The target was a kinesin light chain from Rotaria, possibly a single domain of it.

Target sequence: MGEYSKALEYYEKDLDIMKKALPSTHPHLAMSYNNIGAVYNDMGEYSKALEYYEKDLDIMKEALPPAHPDLASSYSCIGKVHKNMGEYSKALPLLEKALSIRLKSLPSTHPHIKSVLNAIARVKEKF

Starting design, an 88-residue minibinder: MSAMYKKAIEFIEEMLEEFENENPSYAKKLKALLKIIKKLPDLSPEELHTGINLAKELFDEAGKFNSREYKEYLSRIKVFLIIRLDNQ

A model of the two together, with the target as the first chain:
């Protein structure tokens, strides 16, 4: 609990420095937003997690082609937050989009493929 | 322990599966970091410094691989170890 607050403090200070030094669409900002989103997700603060993950996704969509594996990571993160919220109908299409992208460049045995398949399976069990 | 530690261990083990044969030098650093992470919370300040440096090196070298997800977890591991060192 205290460790989450300290992690947020660290990441927010780092983000403030980077915002002053980098344009608002810089990929290093996307990584910072993703890290903050992950901390909020682990805390169960799902609305805040989505806010930061969507900032991450917005940057990555502008910086990368639609089938880029790093873009799939953004979709997977958002899909997993919706899964944690019990919003399975919202989670499934995002997780399936992440899977579709990853399958274009990775073998079916890759850990990133296995991770998103497990998330999809858990979501489908709830229907 | 926090969900962050469990996820970090899982990702380091996944990275080892990918890199053990392809990049033995990188895998050696991953193994050293994994050994440190598994000792939590029983880490000395010296072990914390070693873990921070390993996570930083692994993060910097990961830029050669197209795996944003691994870089994100290496960054989180580094930050967490820094926070623990600062609390000592």
């Amino acid at each position: 609990m205290g460790e989450y607050s300290k992690a947020l403090e660290y990441y927010e200070k780092d983000l403030d420095i980077m915002k002053k030094a980098l344009p608002s669409t810089h990929p290093h900002l996307a990584m910072s937003y993703n890290n903050i989103g992950a901390v909020y997700n682990d805390m169960g603060e799902y609305s805040k997690a989505l806010e930061y993950y969507e900032k991450d996704l917005d940057i990555m969509k502008e910086a990368l082609p639609p089938a880029h594996p790093d873009l799939a990571s953004s979709y997977s993160c958002i899909g997993k937050v919706h899964k944690n919220m019990g919003e399975y109908s919202k989670a499934l299409p995002l997780l399936e989009k992440a899977l579709s992208i990853r399958l274009k460049s990775l073998p079916s045995t890759h850990p990133h493929i296995k991770s998103v398949l497990n998330a999809i399976a858990r979501v489908k069990e709830k229907f | 322990m926090s969900a962050m530690y469990k996820k970090a261990i899982e990702f380091i083990e996944e990275m080892l599966e990918e890199f053990e044969n392809e990049n033995p030098s990188y895998a050696k650093k991953l193994k050293a970091l994994l050994k440190i992470i598994k000792k939590l919370p029983d880490l000395s300040p010296e072990e914390l410094h070693t873990g921070i440096n390993l996570a930083k090196e692994l993060f910097d070298e990961a830029g050669k691989f197209n795996s944003r997800e691994y870089k994100e977890y290496l960054s989180r591991i580094k930050v967490f170890l820094i926070i623990r060192l600062d609390n000592q």

The site was mostly helical. It ran from the target's Glu3, Lys6, Ala7, Tyr10 and Tyr11, past Met31, Asn34 and Asn35, to Asp56, Arg102, Pro111 and His112. The binder's fourth helix made most of the contacts, supported by its first. All structures and outcomes here were computed rather than measured, and real binding may differ.

## Variant 1: R68H/S75A/R76Q

R68H/S75A/R76Q was predicted to be very harmful. In the starting design, the first baseline, binder Arg68 formed a salt bridge with target Asp56, Arg76 hydrogen-bonded to target Asn34 and Asn35, and Ser75 made little contact. The variant could not be placed reliably on the target. Losing the long, charged arginines was a plausible cause, though no replacement was isolated.

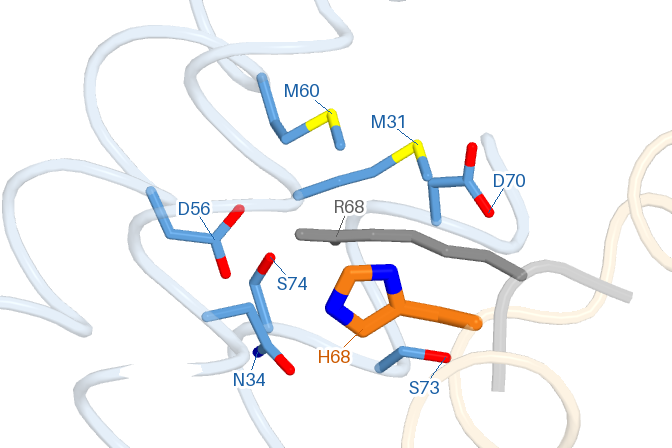
R68H near target Asp56, Met60 and Asp70, with the old side chain gray, the new one orange and target residues blue. Only one of the repeated predictions is pictured each time, with dashes for its possible hydrogen bonds; the description keeps to bonds found in a majority of the models.

## Variant 2: V79K

V79K ranked far lower and gave no dependable model of the complex. Binder Val79, in the fourth helix, had rested against target Tyr10 and Tyr11. Those rings probably suited a compact nonpolar group better than a long, charged one.

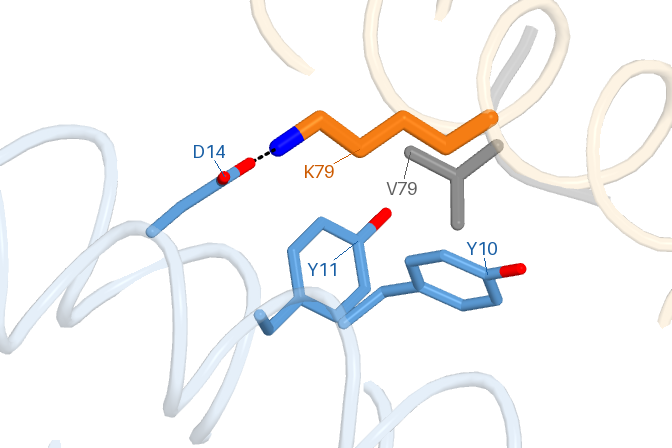
V79K beside target Tyr10, Tyr11 and Asp14.

## Variant 3: E18D

E18D was predicted to strengthen binding and became the baseline. In the binder's first helix, Glu18 had only grazed target His110, whereas the shorter aspartate lay against target Pro111. Binder Ser2 and Met4 gained contacts with target Glu3 while Arg76 lost its hydrogen bonds to the target asparagines, so the benefit may have involved a wider adjustment.

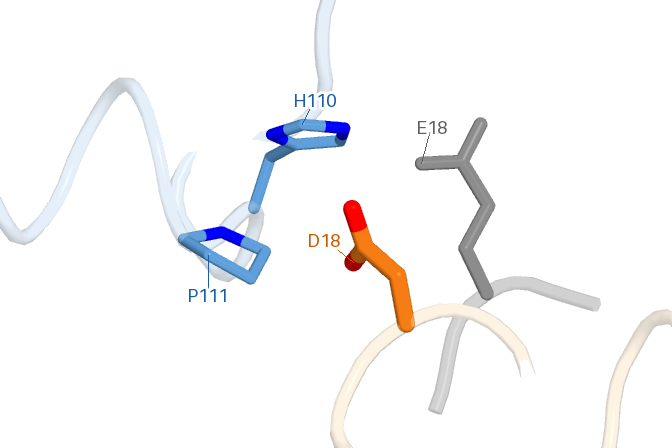
E18D beside target His110 and Pro111.

## Variant 4: M4I/S75I

M4I/S75I ranked far below the baseline. Binder Met4 had packed against target Glu3 and Tyr4, and Ser75 in this baseline hydrogen-bonded to target Tyr11 and Asn35. Both isoleucines made only glancing contact. Isoleucine has neither methionine's reach nor serine's hydroxyl, and either loss could have mattered.

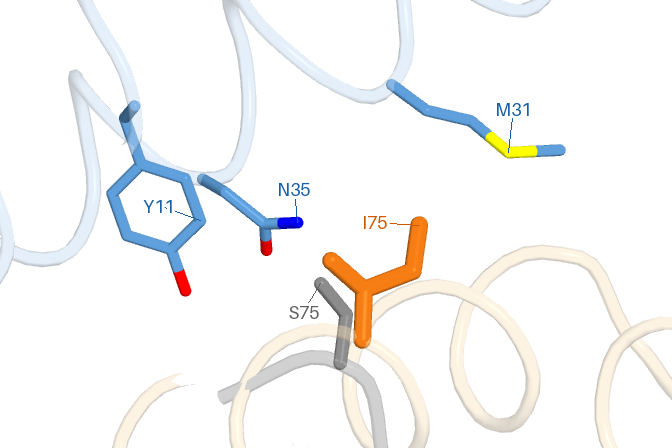
S75I among target Tyr11, Met31 and Asn35.

## Variant 5: M4N/E72N/N87E

M4N/E72N/N87E was predicted to weaken binding greatly. Each new side chain found a partner: binder Asn4 and Asn72 hydrogen-bonded to target Glu3 and Asn34, respectively, and Glu87 replaced a hydrogen bond to target Lys6 with a salt bridge. Polar contacts compete with water, and these may not have repaid the lost packing of binder Met4.

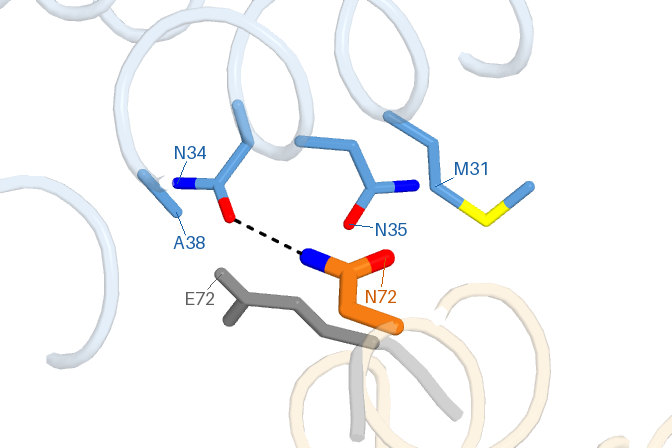
E72N near target Met31, Asn34 and Asn35.

## Variant 6: I83V

I83V ranked far lower. Binder Ile83, late in the fourth helix, had touched target Lys6 and Ala7, but the smaller valine kept only Lys6. Binder Arg76 also lost a salt bridge to target Asp42. In this background, removing a methyl group may have loosened the helix's fit.

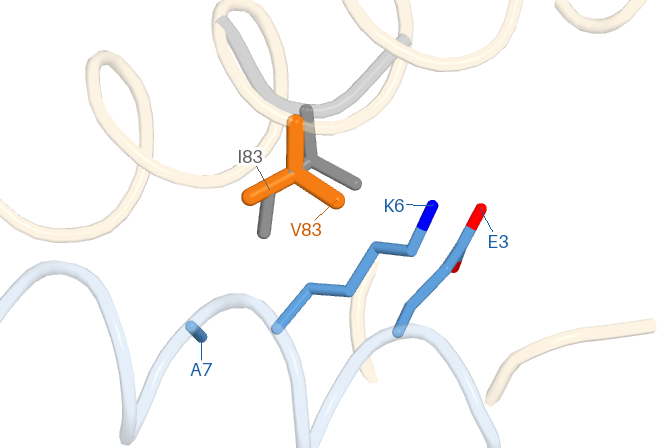
I83V beside target Glu3, Lys6 and Ala7.

## Variant 7: S2T/A3L/E69F

S2T/A3L/E69F was predicted to be very harmful, and its placement on the target was uncertain. Binder Ser2 had hydrogen-bonded to target Glu3, Ala3 had brushed target Tyr4, and Glu69 had formed a salt bridge with target Arg102. Phenylalanine cannot keep that charge pair, which offered one possible explanation.

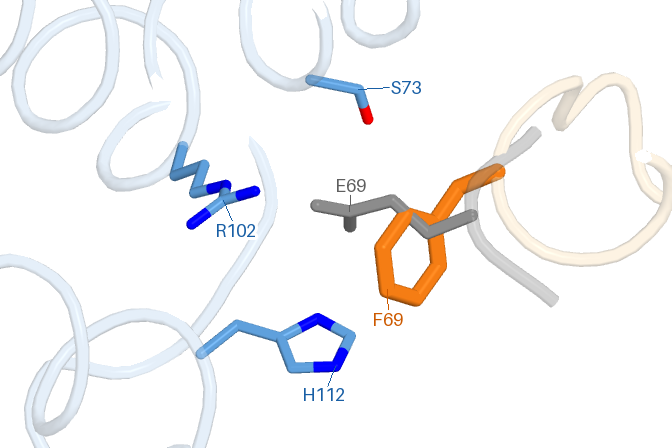
E69F near target Ser73, Arg102 and His112.

## Variant 8: E72L/I83V

E72L/I83V ranked higher, and both replacements entered the baseline. Binder Glu72 had made only faint contact, whereas leucine packed against target Met31 and Asn34. Binder Val83 now reached both Lys6 and Ala7 of the target. Because I83V alone had ranked far lower, the gain pointed to Leu72, whose nonpolar side chain probably suited the methionine and helped seat the helix.

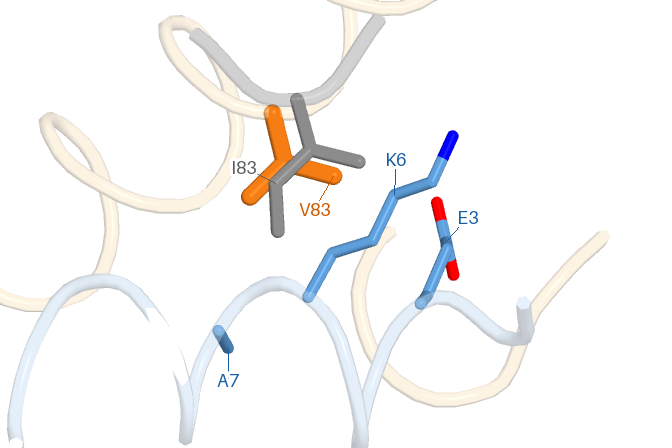
I83V, made together with E72L, beside target Glu3, Lys6 and Ala7.

## Variant 9: E69Q/V79K

E69Q/V79K was predicted to weaken binding sharply. Binder Gln69 gave up the salt bridge to target Arg102 and hydrogen-bonded to target Ser73. Binder Lys79 paired with target Asp14 but kept only Tyr11 of the Ala7, Tyr10 and Tyr11 patch that valine had covered. The new charge pair apparently did not offset these losses.

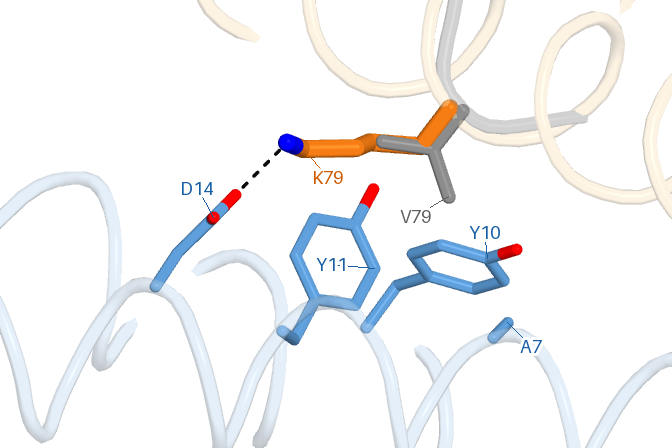
V79K among target Ala7, Tyr10, Tyr11 and Asp14.

## Variant 10: E14Q/R76Y

E14Q/R76Y ranked far lower. Binder Glu14 had contacted target Pro111 and His112, while glutamine merely skimmed the proline. Binder Tyr76 hydrogen-bonded to target Asp42 in place of arginine's bonds to Asn34 and Asn35. Arginine's broad donor group may have suited those adjacent amides better, but either replacement could have been responsible.

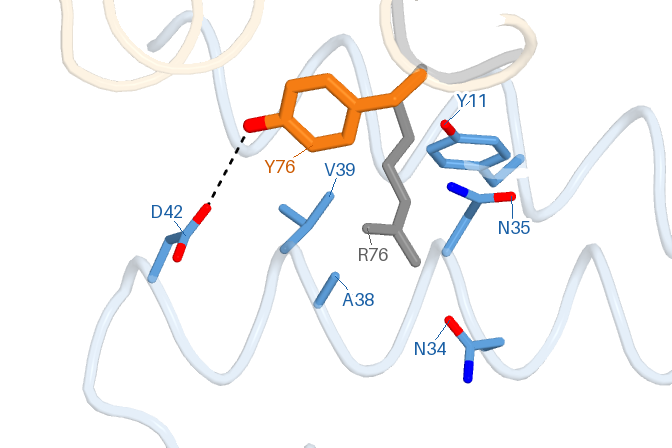
R76Y near target Asn34, Asn35 and Asp42.

## Variant 11: R68L/E69R

R68L/E69R was predicted to be harmful. Binder Leu68 touched target Pro27 but lacked arginine's salt bridge to Asp56 and hydrogen bonds to Ser73 and Ser74. Binder Arg69 stayed against target His112 but could not pair with the like-charged Arg102. The start of the fourth helix seemed to depend on matching the target's charges.

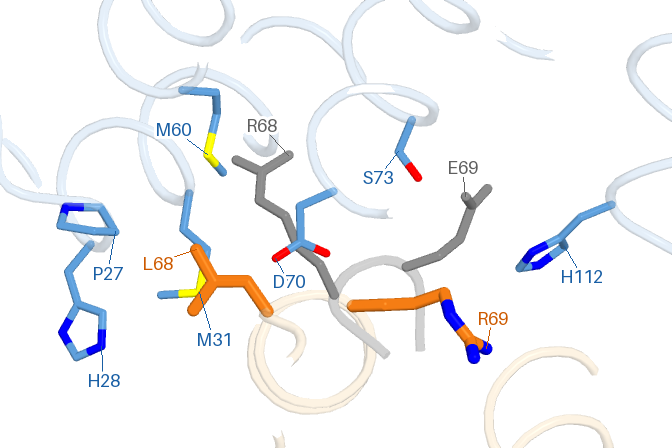
R68L/E69R near target Pro27, Asp70, Ser73 and His112.

## Variant 12: S75Q/V83W

S75Q/V83W ranked lower. Binder Gln75 kept serine's hydrogen bond to target Asn35. Binder Trp83 lay against target Glu3 and Lys6 rather than Lys6 and Ala7, and binder Met4 and Asn87 lost some packing. The large ring may have fitted poorly, although it was not tested alone.

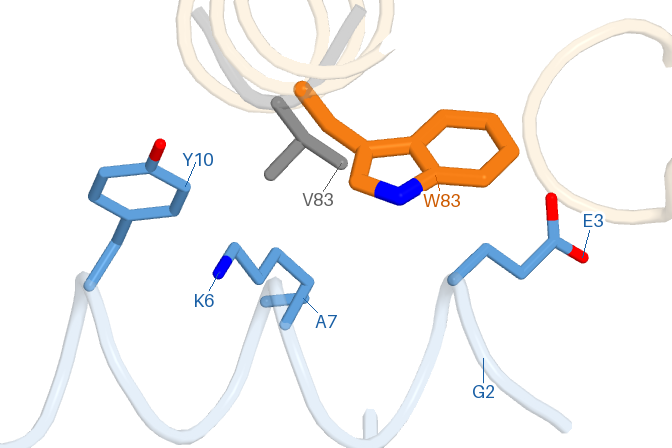
V83W beside target Glu3, Lys6 and Ala7.

## Variant 13: A3K/K71E/F80L

A3K/K71E/F80L was predicted to weaken binding. All three original residues had been marginal contacts. Binder Lys3 now engaged target Asp42 and Glu71 packed against target Met31, while Leu80 stayed peripheral. Binder Arg68 lost its hydrogen bond to target Ser74, but the contacts did not clearly explain the drop.

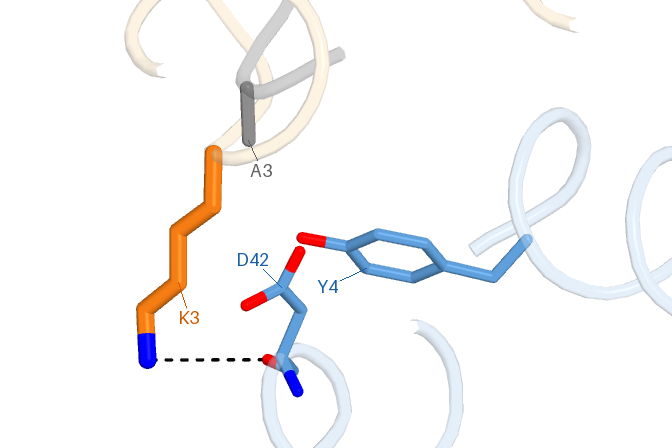
A3K near target Tyr4 and Asp42.

## Variant 14: Y70D

Y70D ranked far below the baseline. Binder Tyr70 had leaned on target His112, whereas aspartate found no lasting partner. Binder Ser2 and Met4 also lost contacts at the other end of the site, suggesting that the aromatic ring helped orient the whole binder.

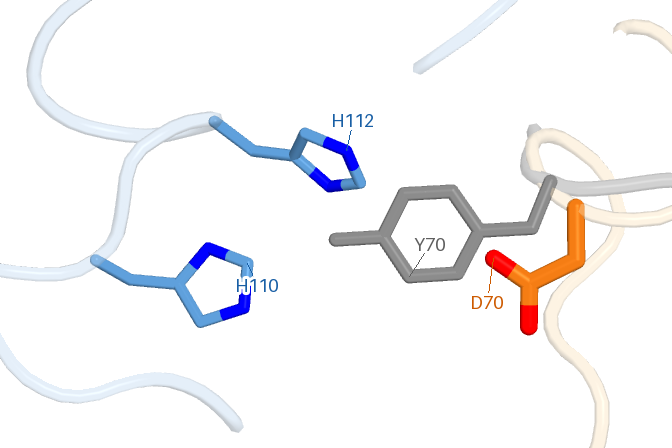
Y70D beside target His110 and His112.

## Variant 15: S67D

S67D was predicted to be harmless, ranking about level with the baseline, and was not kept. In the loop before the binder's fourth helix, Ser67 had no stable target contact. Aspartate added a hydrogen bond to target His112, perhaps gaining little over its bonds with water.

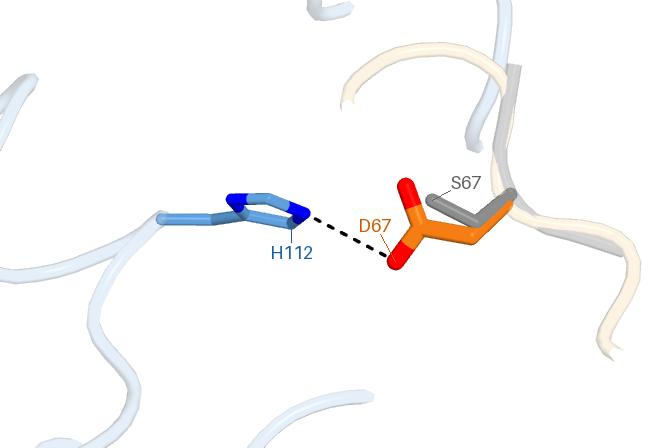
S67D beside target His112.

## Variant 16: S67D/S75Q/R84Q

S67D/S75Q/R84Q was predicted to be helpful and became the baseline. Binder Asp67 added both packing and a hydrogen bond with target His112, Gln75 preserved the bond to target Asn35, and Gln84 exchanged a salt bridge with target Glu3 for a hydrogen bond. Since S67D alone was neutral, the gain apparently needed at least one glutamine, though the contacts did not show why.

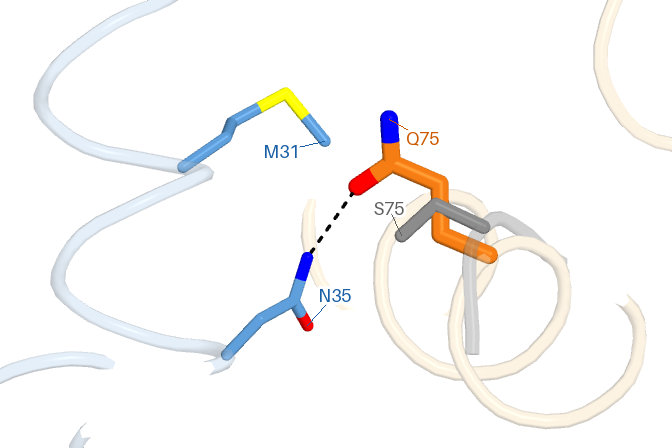
S75Q near target Met31 and Asn35.

## Variant 17: L72E

L72E, which restored the starting residue, ranked lower and was not kept. Glutamate touched target Met31 and Asn34 as leucine had, though binder Arg68 lost its hydrogen bond to target Ser73. The likely cost was shielding a charge from water against a nonpolar surface.

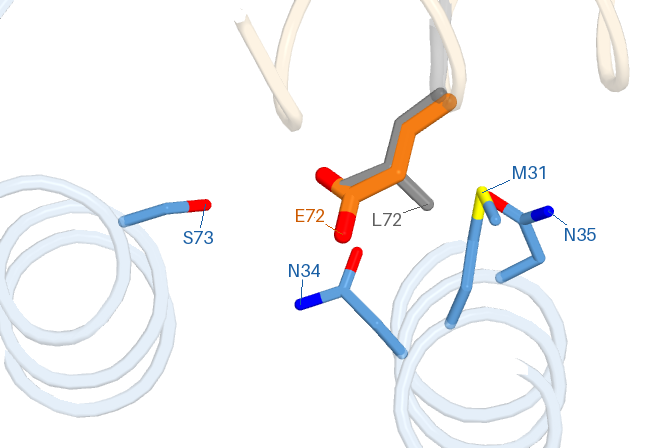
L72E near target Met31, Asn34 and Ser73.

## The final design and what the target favored

Variant 16 was the best overall and ranked far above the start, carrying E18D/S67D/E72L/S75Q/I83V/R84Q.

Final sequence: MSAMYKKAIEFIEEMLEDFENENPSYAKKLKALLKIIKKLPDLSPEELHTGINLAKELFDEAGKFNDREYKLYLQRIKVFLIVQLDNQ

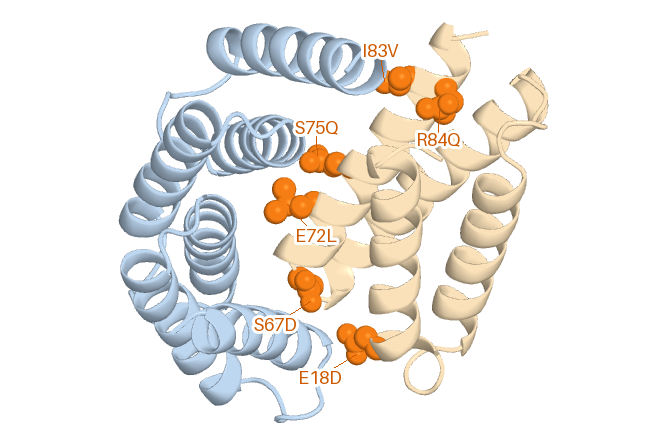
The final complex, with the target pale blue, the binder pale orange and side chains that differ from the start as orange spheres.

The predictions favored a fourth helix with modestly sized nonpolar side chains: binder Leu72 against target Met31, and Val79 against target Ala7, Tyr10 and Tyr11. Binder position 83 suited a branched aliphatic residue, with valine faring well only alongside Leu72. Near target His110, Pro111 and His112, they favored the binder's aromatic Tyr70 and short, acidic Asp18.

Combined replacements suggested, less directly, keeping binder Arg68 for target Asp56, Glu69 for target Arg102, and Arg76 for target Asn34 and Asn35. The same held for the binder's Met4, Glu14 and a hydrogen-bonding residue at 75.

The predictions disfavored aspartate at binder position 70, glutamate at 72, lysine at 79 and possibly a bulky ring at 83. Variants that gained polar contacts while giving up established packing or charge pairs usually ranked lower.